The target was the ACB domain-containing protein from Sordariomycetes.

Target sequence: MATSEAFQKAAEDSKKLTSKPDNDDLLDLYALYKVANGEDFSKAPAPGMFDLKGKAKYNAWRKVVDEGVKPEQAQEKYIAKVEEMKTKYGYDENKEPEAVGAS

Starting minibinder sequence: SLFASLDAKPEGPKLEFLELERLMKKFESPEVKRFLARAFARFRRKRRRGLSYSESARQTFKEMPDEAARYSREELEDLAKLIAEEFQLQ

Co-folded model of the target and the binder:
Amino acid sequence: MATSEAFQKAAEDSKKLTSKPDNDDLLDLYALYKVANGEDFSKAPAPGMFDLKGKAKYNAWRKVVDEGVKPEQAQEKYIAKVEEMKTKYGYDENKEPEAVGAS
Amino acid sequence: SLFASLDAKPEGPKLEFLELERLMKKFESPEVKRFLARAFARFRRKRRRGLSYSESARQTFKEMPDEAARYSREELEDLAKLIAEEFQLQ
Repeated sequence: MATSEAFQKAAEDSKKLTSKPDNDDLLDLYALYKVANGEDFSKAPAPGMFDLKGKAKYNAWRKVVDEGVKPEQAQEKYIAKVEEMKTKYGYDENKEPEAVGAS
Repeated sequence: SLFASLDAKPEGPKLEFLELERLMKKFESPEVKRFLARAFARFRRKRRRGLSYSESARQTFKEMPDEAARYSREELEDLAKLIAEEFQLQ
């Protein structure tokens, strides 16, 4: 579901990083995004054998759910994560957006 | 061992998504996918017995010599990375 303006801005900023983020950071961001939007993990289809990207995303999402992170909490964590990633990978507000978080 | 790079990290090898996609496209044929599935079953049993990632890969391909002979050393290293990733994601 749509969320706070700060969360929405963070989602926009995450597409403007100037270097390629590590997989773990992309997966953490993906998982927090799913929980922040209130998506229901119990309805997520299990990926098949050798669907490696799908499995990584499924497992990352499950981890956040299993930690008991709620949608509002996930929004806060997502915002903080994006700020950390802007420092780690660089950020340019004028950059054309890229797809971030293996969707 | 031959697949020593698989043991570089205690939790197992870790590939970028772009590299995973490249390898899966490189090895997309049904024949290779059948080999991967059979090799994975053997690899998983060895991992569950406590063998390292590299030793599990080495013994797996040694037990499938006719099929493994169809691939270069570089290809077997790439295939082992895919198998190790599948195991980590179970």

Nothing was measured in a laboratory: all structures and effects on binding were a model's predictions.

The first candidate made the edit E21D in helix 2 of the binder, and its predicted effect relative to the starting design was positive. The glutamate had formed a salt bridge with the target's K53. Aspartate, one methylene shorter, kept that bridge and also lay against the lysine, which suggested that a shorter acid fitted the gap more closely. This candidate became the reference, the running best on which further edits were made and judged.

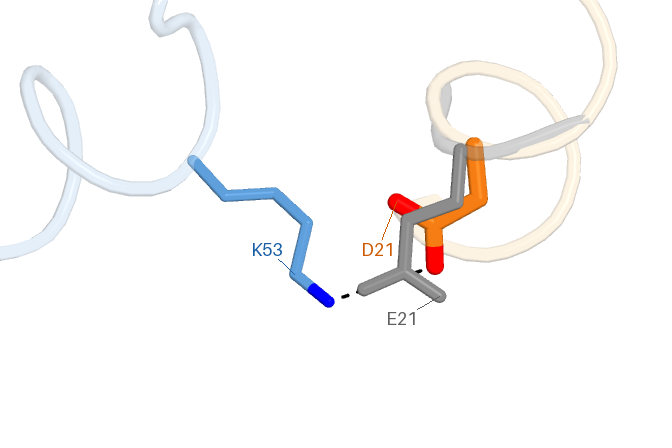
E21D is shown beside target K53, with the old side chain in gray, the new one in orange and the target residue in blue. Here and below, any dashes link polar atoms that lie close in one sampled model; a bond that most other predictions lack is treated as absent in the text.

L18D in helix 2 and E85L in helix 6 together had a positive predicted effect. Binder L18 had made no steady contact with the target, whereas D18 formed a salt bridge with target K20. At position 85, both side chains rested against target L52, but leucine offered a nonpolar partner in place of a charged one. Either the new charge pair or the better hydrophobic match could have been responsible. Both edits were carried into the new reference.

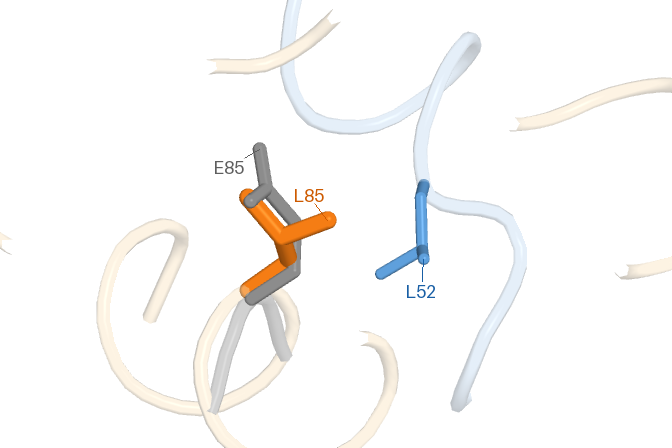
The binder edit E85L is shown with target L52.

The predicted effect was negative when L36I in helix 3 was combined with E86I in helix 6. Binder E86 had leaned on the target's M49, F50 and K55, hydrogen-bonded to the F50 backbone and formed a salt bridge with K55. Isoleucine touched target M49, F50 and L52 but could make neither polar interaction. Position 36 stayed against target F50. Nearby, binder M24, K33 and A37 gained contacts with the target's M49–F50 loop, while binder F40 and I83 lost target F50 and binder L85 lost target L52. The missing polar bonds were a plausible cause, although the edits were not separated. The reference was kept.

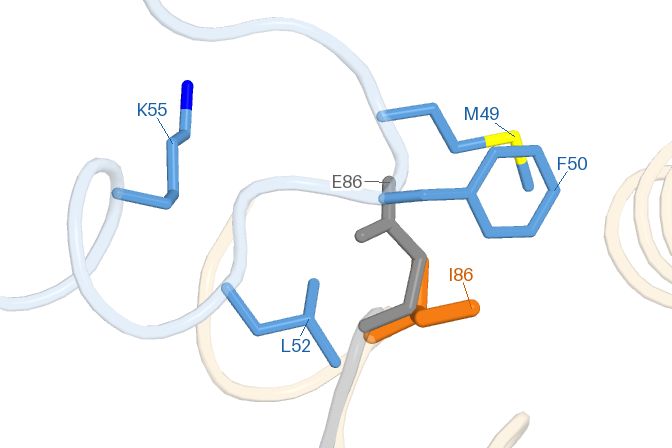
E86I is shown among target M49, F50, L52 and K55.

Pairing L36F in helix 3 with L89M in helix 6 gave a negative predicted effect, and neither edit was retained. The phenylalanine reached target M49 as well as F50. Methionine at 89 preserved the contacts with target L52 and K55 and the backbone hydrogen bond to target N59, but no longer met target A56. Binder F40, I83 and E86 all lost their packing against target F50, as binder M24 and K33 came into contact with it. The larger ring may have disturbed the group of side chains around that target residue, though the change at 89 may also have contributed.

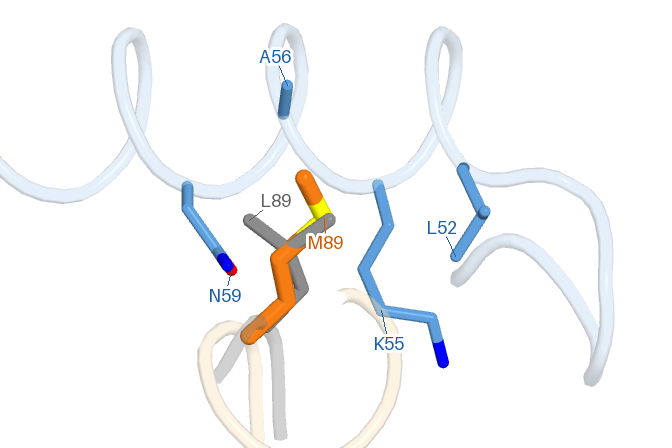
L89M is shown with target L52, K55, A56 and N59.

For E86D alone, in helix 6, the predicted effect was negative. Aspartate still made the hydrogen bond to the backbone of target F50 and the salt bridge with target K55. It touched target F50 and L52, but gave up the glutamate's packing against target M49 and K55. Charge alone therefore seemed insufficient here, and the extra methylene of glutamate probably helped by lying along the target surface. The reference kept E86.

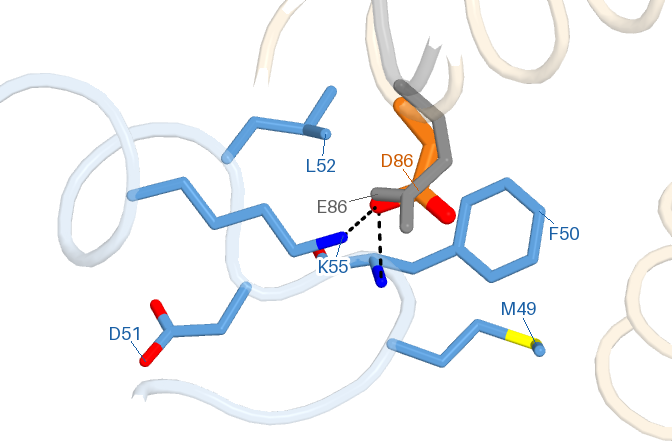
E86D is shown alongside target M49, F50, D51, L52 and K55.

The helix 2 edit D18T was neutral in its predicted effect. Threonine lost the salt bridge with target K20 and only grazed that lysine. Elsewhere, binder F17 gained a backbone hydrogen bond to target N23 and a contact with target L26, binder M24 met target F50, and binder L89 lost its backbone hydrogen bond to target N59. Either the bridge was worth little or the gains offset its loss. D18 stayed in the reference.

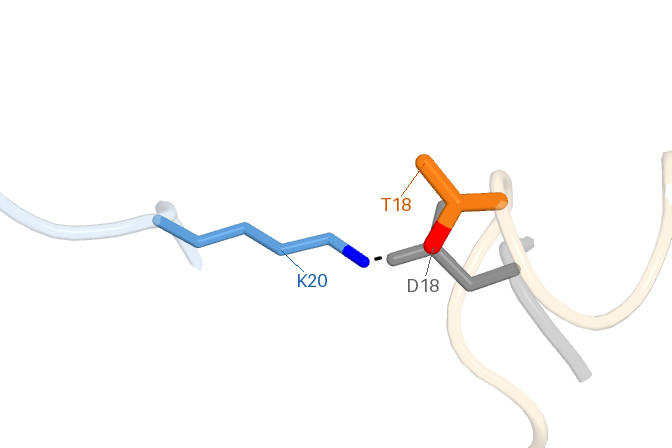
D18T is shown next to target K20.

With L36M in helix 3, the prediction was essentially unchanged, and the edit was not adopted. Methionine sat against target F50 just as leucine had. The position appeared to accept a flexible nonpolar side chain of similar size without gaining anything from it.

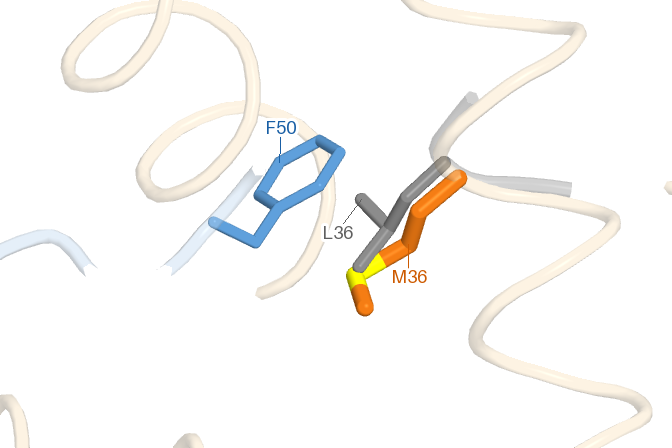
L36M is shown with target F50.

A candidate carrying L20M in helix 2 and L89Q in helix 6 had a negative predicted effect. Binder position 20 remained against target L52. Glutamine at 89 still touched target K55 and hydrogen-bonded to target N59, but lost the leucine's contacts with target L52 and A56. Binder F17 gained a backbone hydrogen bond to target N23. Placing a polar amide over a nonpolar patch seemed the likelier cost, though a contribution from L20M could not be excluded. The reference stood.

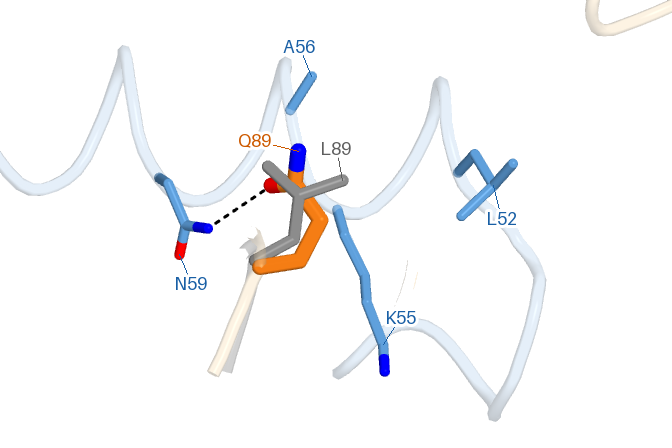
L89Q is shown among target L52, K55, A56 and N59.

Lengthening an acid in helix 2 with D18E had a neutral predicted effect. Glutamate formed a salt bridge with target K20, as aspartate had. That lysine lay in a loop, and its long, flexible side chain could presumably meet either acid. Unlike binder positions 21 and 86, this one showed no preference between the two lengths, and the reference retained D18.

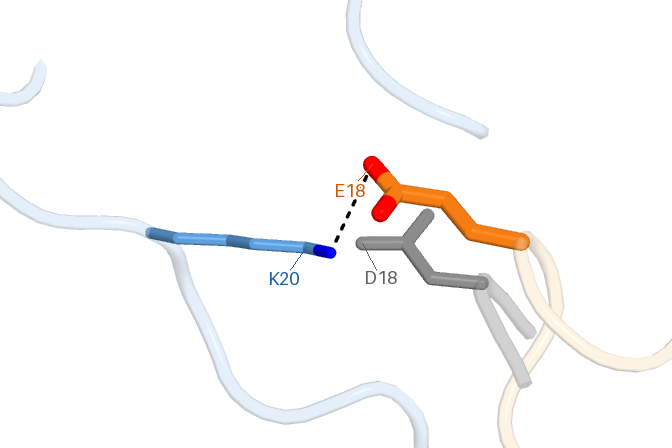
D18E is shown beside target K20.

F17G in helix 2 and L36G in helix 3 were jointly negative in their predicted effect. The ring of binder F17 had rested on target N23, L27 and K53, and glycine made no steady contact in its place. G36 only brushed target M49 and F50. The losses spread to the backbone hydrogen bond from binder L15 to target N23, the bridge from binder D18 to target K20, and the contact of binder F40 with target F50. New contacts from binder M24 and L79 evidently did not compensate. Removing these side chains probably cost buried surface, and glycine may also have loosened the helices. Neither edit was kept.

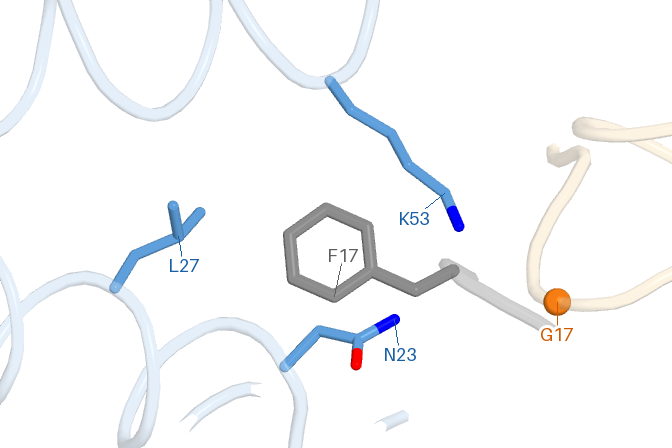
F17G is shown with target N23, L27 and K53.

The predicted effect was positive for E16S, in the loop before helix 2, together with L20I within that helix. Serine, like the glutamate it replaced, had only a glancing contact with target N23. Isoleucine kept the leucine's contact with target L52 and added target K53. Between the edited positions, binder F17 gained a backbone hydrogen bond to target N23 and a contact with target L26. The branched side chain may have fitted better, or serine may have let the start of the helix settle closer; neither edit could be credited alone. This candidate became the reference.

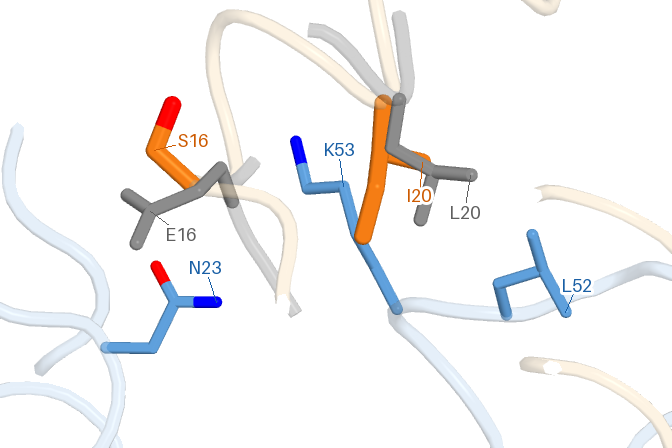
L20I and E16S are shown with target N23, L52 and K53.

A37M, in helix 3, made no appreciable difference to the prediction. Alanine had scarcely reached target M49 and F50. Methionine made a fuller contact with target M49, and binder F40 also came to touch that residue. Additional contact with this loop methionine apparently offered little, so the reference kept A37.

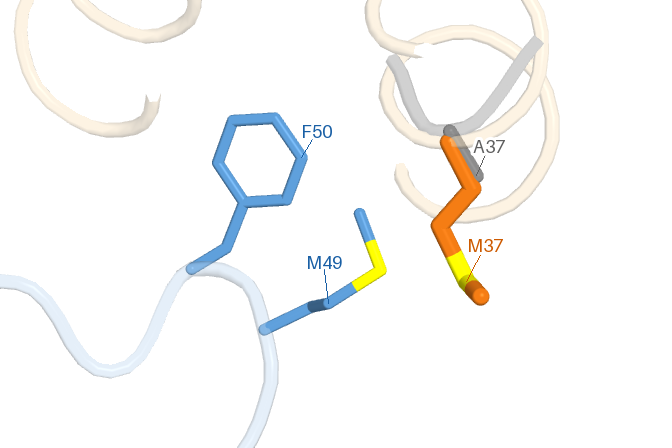
A37M is shown beside target M49 and F50.

Combining D18E and I20D, both in helix 2, produced a strongly negative predicted effect. E18 maintained the salt bridge with target K20. Binder I20 had nestled against target L52 and K53, whereas aspartate only skimmed L52. The binder shifted on the target, and its F17 lost the backbone hydrogen bond to target N23. Because D18E alone had been neutral on the previous reference, I20D was the probable cause: a carboxylate is costly to strip of water next to a leucine. The candidate was set aside.

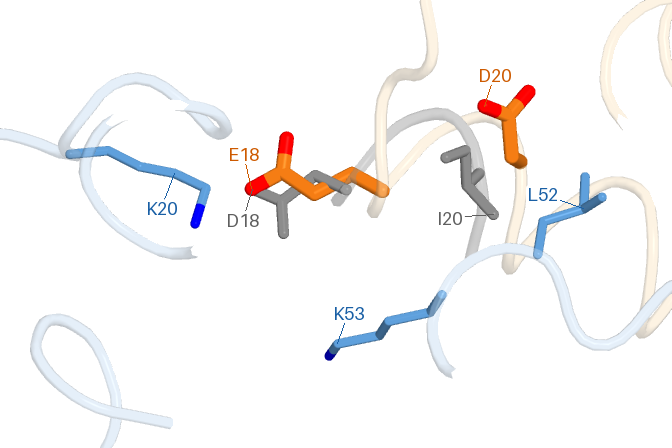
D18E and I20D are shown with target K20, L52 and K53.

For L15K in the loop before helix 2 and M24L within the helix, the predicted effect was large and negative. Lysine kept the backbone hydrogen bond from position 15 to target N23. Binder M24 had lightly touched target F50 and L52, and leucine retained only the faint F50 contact. Binder L82 gained a contact with target F50, while binder F17 lost its backbone hydrogen bond to target N23 and its contact with target L26. These modest changes did not explain the size of the drop. The reference was unchanged.

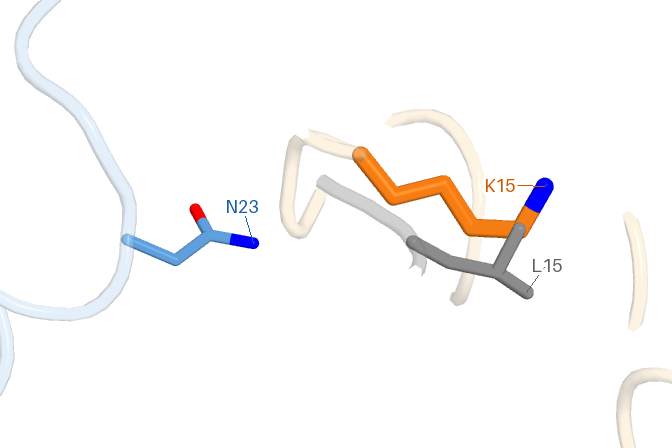
L15K is shown next to target N23.

A8R in helix 1, made along with E86I in helix 6, had a negative predicted effect and was not carried forward. Position 8 had no steady target contact before or after. Isoleucine at 86 touched target M49 and F50 but lost the hydrogen bond to the F50 backbone and all interaction with target K55. As in the earlier E86I candidate, binder F40 and I83 left target F50 while binder M24, K33 and A37 met the same loop. The recurrence of this pattern with a different partner edit pointed to E86I as the cause.

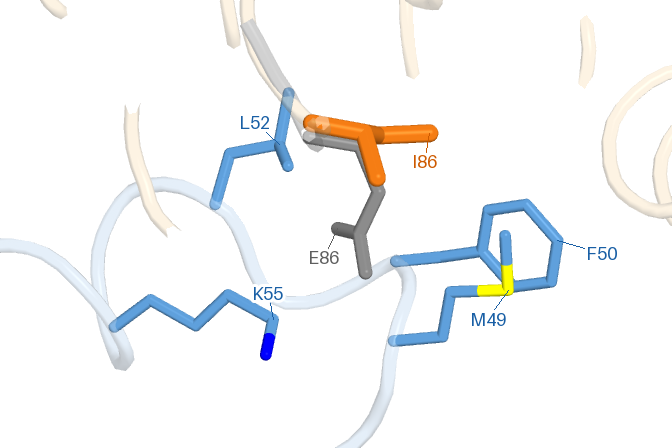
E86I is shown with target M49, F50, L52 and K55.

The predicted effect of A37V in helix 3 was neutral. Valine turned the alanine's marginal contacts with target M49 and F50 into closer packing, and binder F40 again reached target M49. Together with A37M, this suggested that the position had room for a larger nonpolar side chain but no need for one. Alanine remained in the reference.

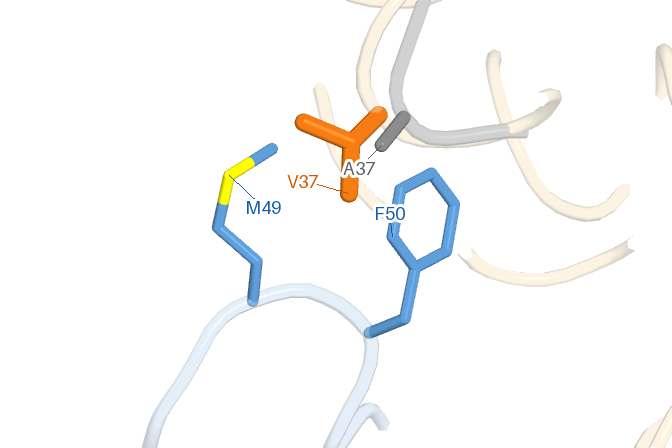
A37V is shown alongside target M49 and F50.

When F17L in helix 2 accompanied L36I in helix 3, the predicted effect was negative. Leucine at 17 kept the backbone hydrogen bond to target N23 and the contacts with N23 and K53, but fell short of target L26, L27 and A56, which the ring had covered. I36 still lay against target F50. The smaller footprint at 17 was the more visible explanation, although L36I was never tested alone and could have shared the cost. Both edits were dropped.

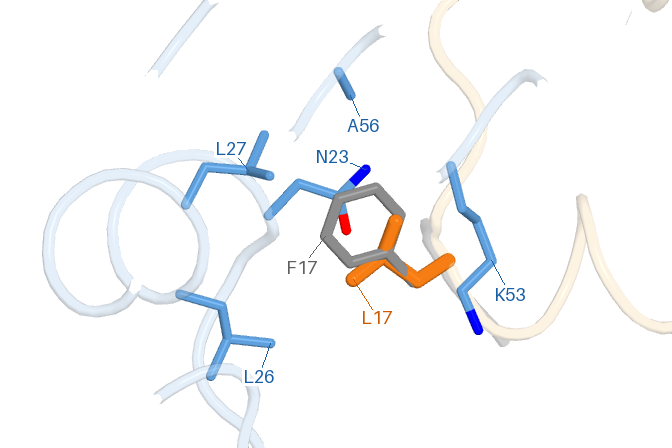
F17L is shown among target N23, L26, L27, K53 and A56.

F17V in helix 2 with A37Y in helix 3 had a strongly negative predicted effect. Of the phenylalanine's partners, valine touched only target N23, and the backbone hydrogen bonds to that residue from binder positions 15 and 17 both disappeared. Tyrosine lay against target M49 and F50, and binder F40 gained target M49. The result fitted a need for a large side chain at 17, but tyrosine was bulkier than the residues tolerated at 37 and may have added its own penalty. The reference was retained.

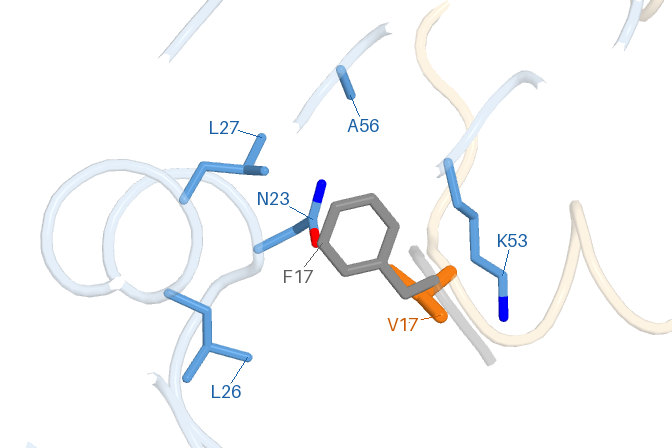
F17V is shown with target N23, L26, L27, K53 and A56.

The helix 2 edits D18Y and D21Y gave a negative predicted effect and were not kept. The aspartates had formed salt bridges with target K20 and K53, respectively, and neither tyrosine found a steady contact. Since D18T had removed the first bridge without a net penalty, losing the bridge to target K53 may have mattered more, though the bulk of tyrosine at 18 was not tested separately.

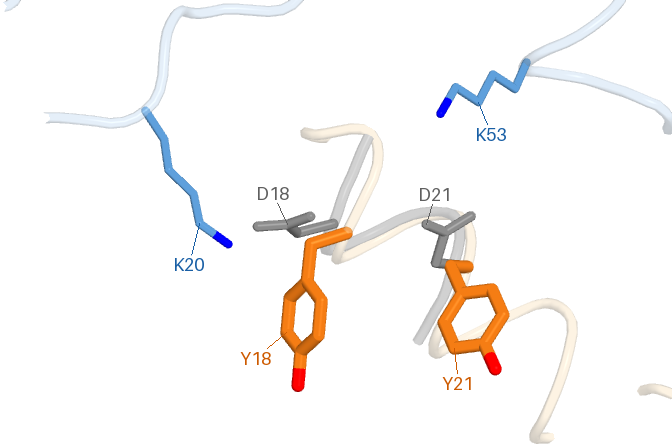
D18Y and D21Y are shown beside target K20 and K53.

The best design overall was the reference carrying E16S, L18D, L20I, E21D and E85L. Relative to the starting design, their combined predicted effect was strongly positive, and the interface was modelled with confidence.

Final minibinder sequence: SLFASLDAKPEGPKLSFDEIDRLMKKFESPEVKRFLARAFARFRRKRRRGLSYSESARQTFKEMPDEAARYSREELEDLAKLIALEFQLQ

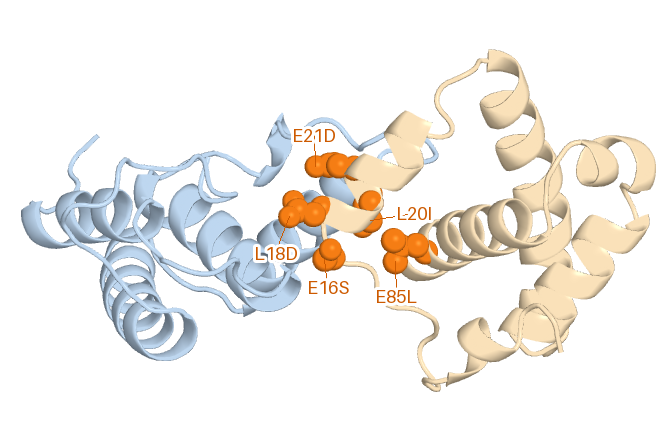
The whole final complex is shown with the target in pale blue, the binder in pale orange and the side chains that differ from the start as orange spheres.

The predictions favored a binder that covered the target's nonpolar patches and placed acids by the neighbouring lysines. On binder helix 2, this meant an aromatic ring at 17, spanning target N23, L26, L27, K53 and A56, with backbone hydrogen bonds from binder positions 15 and 17 to target N23. It also meant a nonpolar residue at 20, isoleucine in the best design, against target L52 and K53, and a short acid at 21 for target K53. Binder position 18 was more permissive, accepting either acid or threonine.

On helix 6, the predictions favored glutamate at 86, which combined packing, a hydrogen bond to the target F50 backbone and a salt bridge with target K55. Binder leucines at 85 and 89 covered target L52, while binder L36, F40 and I83 gathered around target F50. Methionine served about as well at 36, and added bulk at 37 brought no predicted gain.

The predictions disfavored a shorter or nonpolar residue at binder position 86. On the less direct evidence of paired edits, they also argued against a smaller residue at 17, an acid at 20, a polar residue at 89, tyrosines in place of the acids at 18 and 21, and glycine, isoleucine or phenylalanine at 36. They favored keeping binder L15 and M24, whose joint replacement was costly even though their side chains made little contact with the target.